# Designing an antibody Fv against the SCP domain-containing protein of Hydrogenophaga crassostreae

Target: MQQINAARASGRTCGSAPRPATTPLVWNANLQVAAARHSTDMAKNNFFDHTGSDGSTLGVRATAAGYIWRGIGENIAAGQSSVTSVMNGWLASPGHCNNIMESSFNDVALACVSQPGTKYGKYWTMELGRR

Starting design, numbered sequentially along each chain: VH: DVQLQESGPSLVKPSQTLSLTCSVTGDSVTSNYWSWIRKFPGNRLEYMGYVYLRGKTKYNPSLKSRISITRDTSKNQYYLDLNSVTTEDTATYYCANTNYGYWGQGTLVTVSA VL: DIVLTQSPATLSVTPGNSVSLSCRASQSVDELLHWYQQKSHESPRLLIKYASELESGIPSRFSGSGSGTDFTLSINSVETEDFGMYFCQQSTYESDTFGGGTKLEIK

Predicted structure:
């Protein structure tokens, strides 16, 4: 949470796109359910993809978790052992960076699920949303 | 009790396509990561790529223009096609699920005129 | 493109002594570093996964340590069956690569 809002508090460049500083996001319990579901799915079924093992999309998962949205975004990562490591990777990736810096989002949640024996061991999901 | 077995030709001429089959028993090729790895003379291993979820693939960039990994879920097999081979592609080819330590016995493929 | 550098290239040891094999990554692979043994005419055998997790059926004289870029495989009291090639392998989403190997041979 703190690192996400620290990143948004300053202007930055995502790839070649300048992104101005923007408002802090608020942690959301319904997005947390969606984020935890997806990280658990990737860990349990040993895959890494935005599409769930049941074919679900990020919007479908957010709606199923009770989040009523007009916009939704998702960042995923696999293998990183700390929030600092995953945030650095996302901010260095233009698409992920754009999601973090998107001024229209109000809400965020982050989940990490560890599963020994899978290809990557740890699975991270950030859900971002606008109501 | 997962077993992997490579099959295919042991000799391929330069410029042809090297085609290998991996037969998998004890697990389904529809789940997990199924890869091809080769060992060159001189004991160097190269991870060539894999097929996974919904038939998606990821390839070693050095091979990306020449490699194709596919699968047949009804036969529980997956395949390597390596186009435009040269003598530098002479190696022992393994099919594997490296995350769980499952490897085939390996098959030597020699590329020679 | 993540390069794994293994050292030494060859290590001669008298059975009963302990050894350490090094693997260095060109950039962080977190804990996604695995160790294999390959004897002549055999397929690679997984020893250690996630830098330090001993694979089932592997003797406890094998252990692994490290994180990020510097990793070590240790063999306490080497036995004659341990001679052969040892490879590290990394499995980050960016790529999958192998090290060049260390040959462990009898002194």
């Amino acid at each position: 949470m703190q690192q996400i809002n620290a990143a948004r508090a300053s202007g930055r460049t995502c790839g070649s796109a300048p992104r101005p500083a923007t408002t802090p996001l608020v942690w959301n319990a319904n997005l947390q359910v969606a984020a935890a579901r997806h990280s658990t799915d990737m860990a349990k079924n040993n895959f890494f993809d935005h599409t769930g093992s049941d074919g679900s999309t990020l919007g479908v998962r957010a709606t199923a978790a009770g989040y009523i949205w007009r916009g939704i975004g998702e960042n995923i990562a696999a293998g990183q052992s700390s929030v600092t490591s995953v945030m650095n990777g996302w901010l260095a990736s233009p698409g992920h960076c754009n999601n973090i810096m998107e001024s229209s989002f109000n809400d965020v949640a982050l989940a990490c699920v560890s599963q020994p024996g899978t290809k990557y061991g740890k699975y991270w999901t950030m859900e971002l949303g606008r109501r | 009790d997962v077993q992997l077995q490579e099959s295919g030709p042991s000799l391929v001429k330069p410029s042809q396509t090297l085609s290998l089959t991996c037969s998998v028993t004890g697990d389904s090729v529809t789940s997990n990561y199924w890869s091809w790895i080769r060992k060159f003379p001189g004991n160097r291993l190269e991870y060539m790529g894999y097929v996974y979820l919904r038939g998606k693939t990821k390839y070693n960039p050095s091979l990306k223009s020449r490699i194709s990994i596919t699968r047949d879920t009804s036969k529980n097999q997956y395949y390597l096609d390596l186009n435009s081979v040269t003598t530098e592609d002479t190696a022992t080819y393994y099919c594997a699920n490296t995350n769980y330590g499952y490897w085939g016995q390996g098959t030597l493929v020699t590329v020679s005129a | 493109d993540i390069v794994l550098t293994q050292s030494p290239a060859t290590l001669s040891v008298t059975p009963g002594n302990s050894v350490s094999l090094s693997c260095r990554a060109s950039q962080s692979v977190d804990e996604l570093l695995h160790w294999y043994q390959q004897k002549s005419h055999e397929s690679p055998r997984l020893l250690i996964k996630y830098a330090s997790e001993l694979e089932s059926g592997i003797p406890s004289r094998f252990s692994g340590s490290g994180s990020g870029t510097d990793f070590t495989l240790s063999i306490n009291s080497v036995e004659t069956e341990d001679f052969g090639m040892y490879f590290c392998q990394q499995s980050t989403y960016e790529s999958d690569t192998f090290g060049g190997g260390t040959k462990l041979e009898i002194k």

All structures and binding outcomes here come from prediction, and none has been measured.

## Round 1: VH Y to E at position 33, VH Y to D at position 50

Problem: Give me a call on these changes: keep, cut, or indifferent?

Solution: Cut; predicted binding worsens sharply. In the parent, VH Y33 (CDR-H1) rests against target N46 and K119, and VH Y50 (CDR-H2) against K119. The variant has no reliable pose. Acids could pair with lysine, but apparently cannot replace both rings.

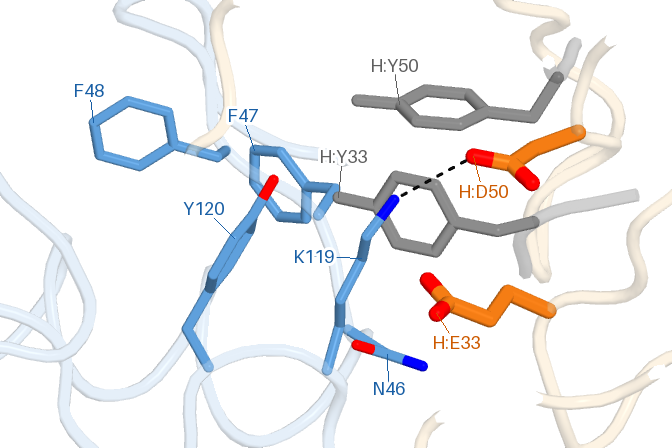
VH E33 and D50 with target N46 and K119, showing old side chains gray, new ones orange and target residues blue. In every panel, a dashed line is a polar contact in that particular model; some don't hold up in repeat predictions, and the text doesn't count them.

## Round 2: VH Y to F at position 50, VH Y to W at position 52

Problem: These changes would impair recognition of the target. True?

Solution: Not true; predicted recognition stays about steady, and the parent remains. VH F50 still lies against target K119, suggesting that the hydroxyl is dispensable. Nearby in CDR-H2, Y52 grazes target F48, while the larger W52 only brushes F47 and F48.

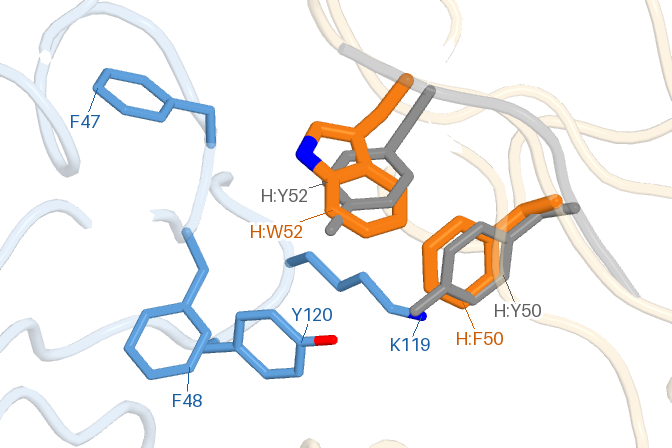
VH F50 and W52 with target F47, F48 and K119.

## Round 3: VH K to R at position 56, VL Y to S at position 93

Problem: Relative to the parent, would this pair raise or lower binding?

Solution: Lower it, the prediction says, so both are dropped. VH R56 (CDR-H2) retains the salt bridge to target D49 and adds packing on D49 and T51. VL S93 (CDR-L3) still meets target F48 and Y120, and VH Y33 and L53 gain contacts. These contacts do not explain the decline.

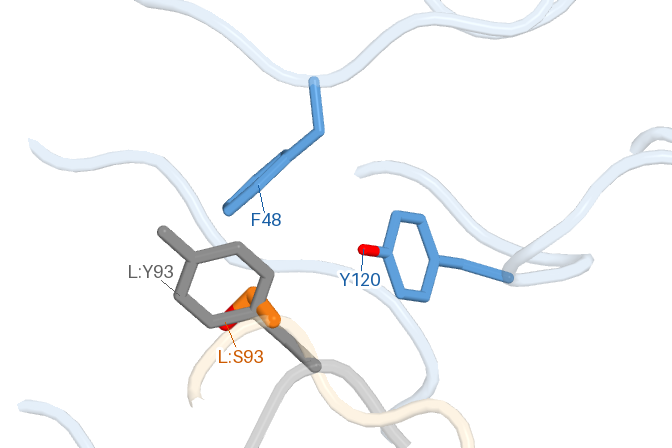
VL Y to S at position 93, with target F48 and Y120.

## Round 4: VH Y to R at position 50, VH R to K at position 54

Problem: How does this variant compare with the parent in affinity?

Solution: It is predicted to fall far short and is discarded. The parent's VH R54 (CDR-H2) touches target T51 and hydrogen-bonds to the G52 backbone. No dependable pose emerges for the variant. Replacing the VH Y50 ring with a positive charge near target K119 may be unfavorable.

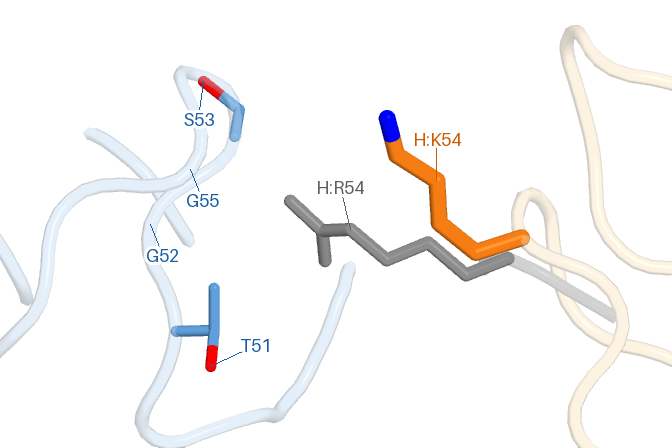
VH K54 overlaid on the parent's pose, with target T51, G52 and S53.

## Round 5: VH Y to T at position 33, VL S to I at position 91

Problem: Keep, cut, or indifferent?

Solution: Cut; modelled binding is far worse, with no trustworthy placement. Threonine offers less surface than VH Y33 to target N46 and K119. VL S91 (CDR-L3) only skims target K119 and Y120, and branched isoleucine may fit poorly there.

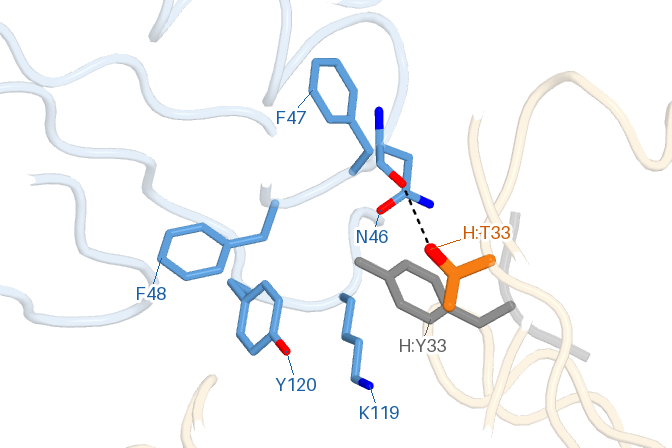
VH Y to T at position 33, with target N46 and K119.

## Round 6: VL E to K at position 31, VL S to Y at position 91

Problem: This pair would impair recognition. True?

Solution: Not true; predicted recognition improves, and this becomes the parent. VL Y91 packs against target K119 and Y120, which serine hardly reached. VL position 31 (CDR-L1) makes no consistent contact either way, so the ring is the likelier contributor, though it is not tested alone.

VL D30 and VH Y100 gain hydrogen bonds to the backbones of target S81 and G117, respectively. VH N99 shifts its backbone bond from target G117 to T118 but stops packing there, and VH Y50 loosens from K119.

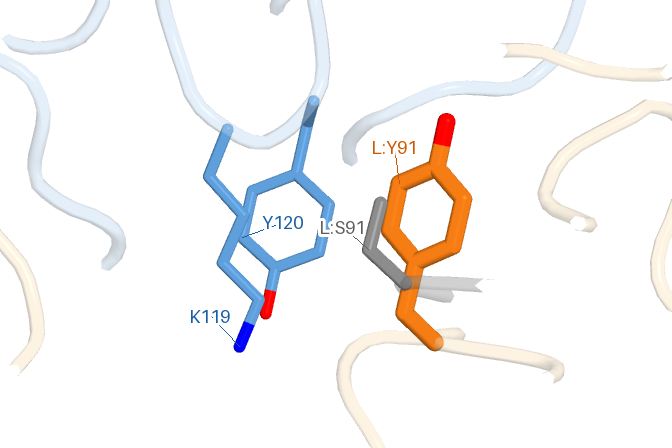
VL S to Y at position 91, with target K119 and Y120.

## Round 7: VH N to K at position 99, VL Y to N at position 93

Problem: Would these changes raise or lower binding?

Solution: Lower it greatly, by prediction, so the parent stands. VH N99 (CDR-H3) bonds to the target T118 backbone and touches K119, while VL Y93 covers target F48, A77, A78 and Y120. The variant has no settled pose, perhaps from charge repulsion near K119 or lost nonpolar surface.

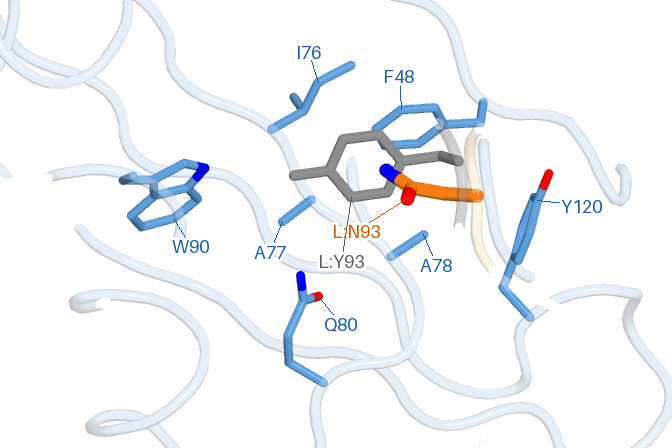
VL Y to N at position 93, with target F48, A77, A78 and Y120.

## Round 8: VH N to Q at position 99, VL Y to D at position 91

Problem: How does this variant's affinity compare with the parent's?

Solution: Its computed affinity falls far short, its pose is uncertain, and it is dropped. Longer glutamine may misplace the amide that bonds to target T118, and aspartate lacks the ring that VL Y91 lays against target K119 and Y120.

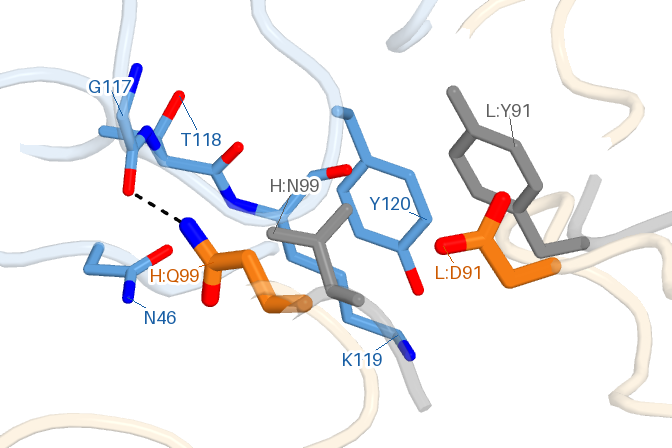
VH Q99 and VL D91 with target T118, K119 and Y120.

## Round 9: VH N to Y at position 32, VL Y to H at position 50

Problem: Your call on this pair: keep, cut, or indifferent?

Solution: Cut; predicted binding worsens. VH N32 (CDR-H1) hydrogen-bonds to target N46, which tyrosine merely brushes. VL Y50 (CDR-L2) bonds to the target G79 backbone, whereas shorter histidine only grazes T118 and K119. VH R54 regains its bond to target G52, apparently too little compensation.

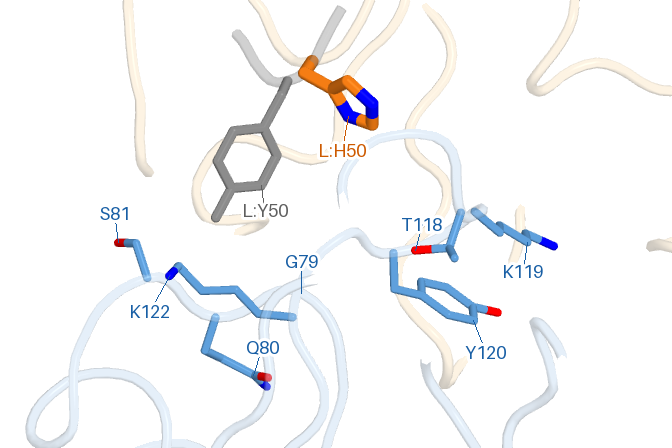
VL Y to H at position 50, with target G79, T118 and K119.

## Round 10: VH Y to D at position 33, VH L to I at position 53

Problem: These changes would impair recognition. True?

Solution: True; predicted recognition is severely impaired, so neither is kept. No reliable pose forms. Aspartate removes the VH ring beside target N46 and K119, and isoleucine's earlier branching may disturb the packing of VH L53 (CDR-H2) on target F47.

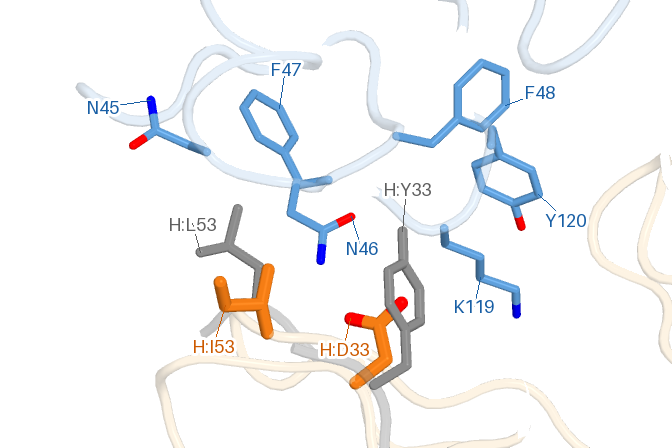
VH D33 and I53 overlaid on the parent's pose, with target N46, F47 and K119.

## Round 11: VH Y to L at position 50, VL Y to R at position 91

Problem: Should we expect this pair to raise or lower binding?

Solution: Lower it steeply, according to the model, and the parent stays. VH Y50 now only skims target K119 and Y120, while VL Y91 sits against both. The variant cannot be placed with confidence, possibly because arginine brings like charge beside K119.

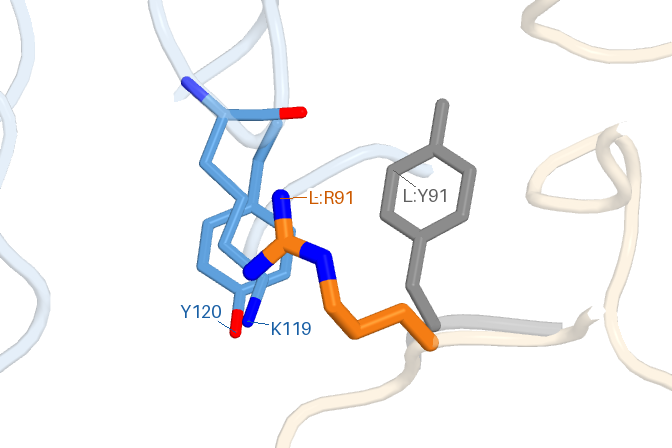
VL R91 overlaid on the parent's pose, with target K119 and Y120.

## Round 12: VH Y to I at position 33, VL Y to R at position 91

Problem: How does this variant compare with the parent in affinity?

Solution: It falls far short in the prediction and is set aside. Both rings that flank target K119 are gone, and no dependable pose remains. Their flat faces probably suit the lysine's hydrocarbon stem.

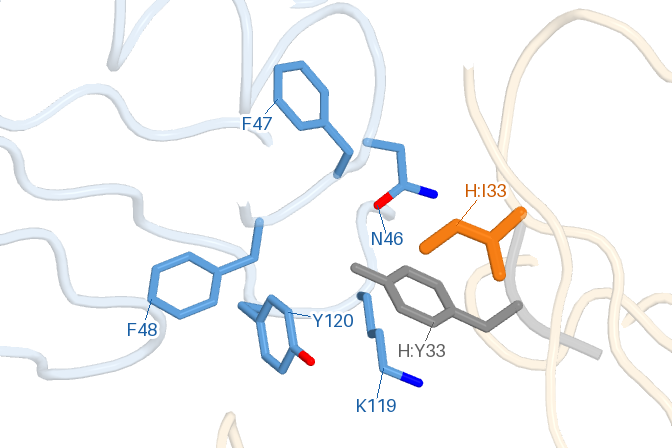
VH Y to I at position 33, with target N46 and K119.

## Round 13: VH R to K at position 54, VL Y to L at position 91

Problem: Keep, cut, or indifferent?

Solution: Cut; predicted binding is much worse, without a convincing pose. VH R54 only lightly touches target G52 and S53 in this parent. That points toward leucine fitting poorly against target K119 and Y120, although lysine at VH 54 also appeared in round 4's steep decline.

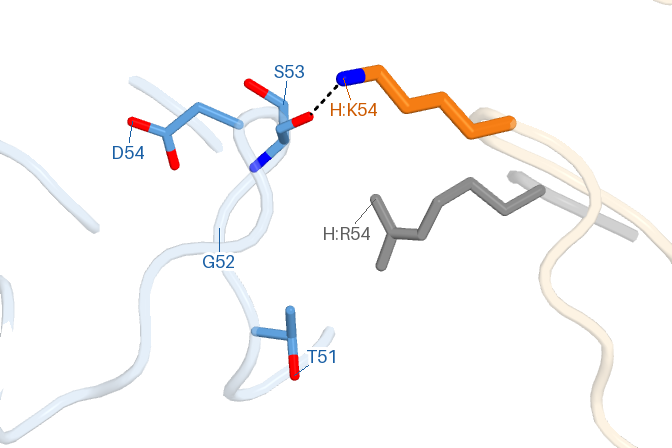
VH R to K at position 54, with target G52 and S53.

## Round 14: VL Y to P at position 93, VL D to E at position 96

Problem: This pair would impair recognition. True?

Solution: Not true; modelled recognition improves, giving a new parent. VL P93 keeps contact with target F48 and Y120 but gives up A77 and A78. VL E96 preserves the salt bridge to target K119, and VH N32 loses its bond to target N46. The contacts do not explain the gain; proline may stiffen CDR-L3, or glutamate may reach more comfortably.

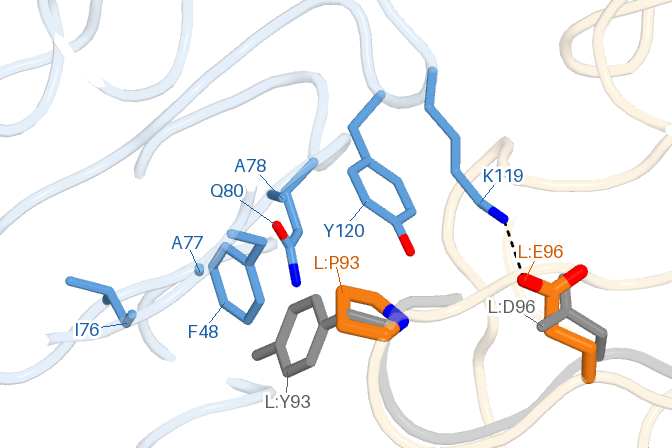
VL P93 and E96 with target F48, K119 and Y120.

## Round 15: VH N to G at position 32, VH L to F at position 53

Problem: Would these changes raise or lower binding?

Solution: Raise it, the model predicts, and both are kept. VH position 32 only grazes target N46 before and after. VH L53 packs against target F47, whereas F53 also reaches N45 and S53. The broader ring plausibly helps, though glycine may contribute.

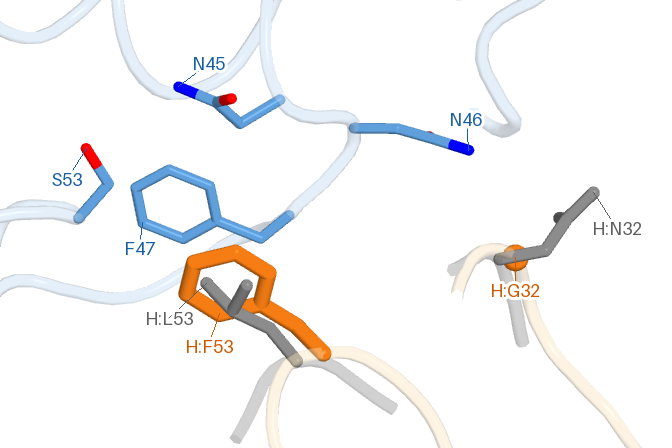
VH F53 and G32 with target N45, N46, F47 and S53.

## What the predictions favor

The round 15 design is the best overall, with a confidently modelled interface and far better predicted binding than the start. It carries VH G32 and F53, and VL K31, Y91, P93 and E96.

Final design: VH: DVQLQESGPSLVKPSQTLSLTCSVTGDSVTSGYWSWIRKFPGNRLEYMGYVYFRGKTKYNPSLKSRISITRDTSKNQYYLDLNSVTTEDTATYYCANTNYGYWGQGTLVTVSA VL: DIVLTQSPATLSVTPGNSVSLSCRASQSVDKLLHWYQQKSHESPRLLIKYASELESGIPSRFSGSGSGTDFTLSINSVETEDFGMYFCQQYTPESETFGGGTKLEIK

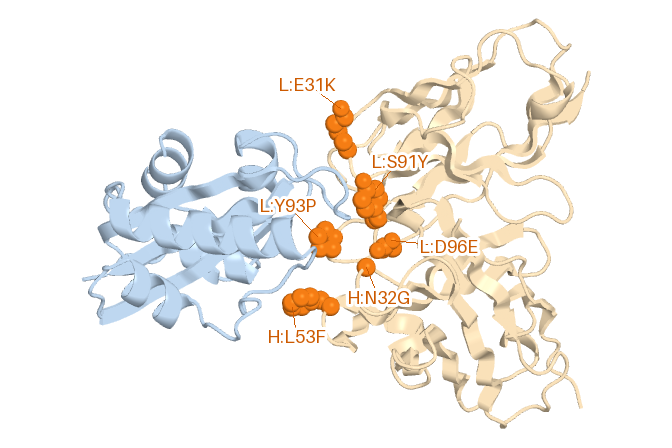
The final complex, with the target pale blue, the binder pale orange and changed side chains as orange spheres.

The predictions favor surrounding target K119 with rings at VH 33 and VL 91, a small amide at VH 99 and an acid at VL 96. Target F47 suits aromatics at VH 52 and 53, while F48 and Y120 accommodate VL P93. Polar anchors complete the site: VH K56 pairs with target D49, VH R54 bonds to S53, VH Y100 to G117, VL Y50 to G79, and VL D30 to S81 and S85.

Because every change comes with a partner, the warnings apply to combinations. The predictions disfavor variants that lose the ring at VH 33, VH 50 or VL 91, lengthen VH N99, put lysine at VH 54, or add positive charge beside target K119.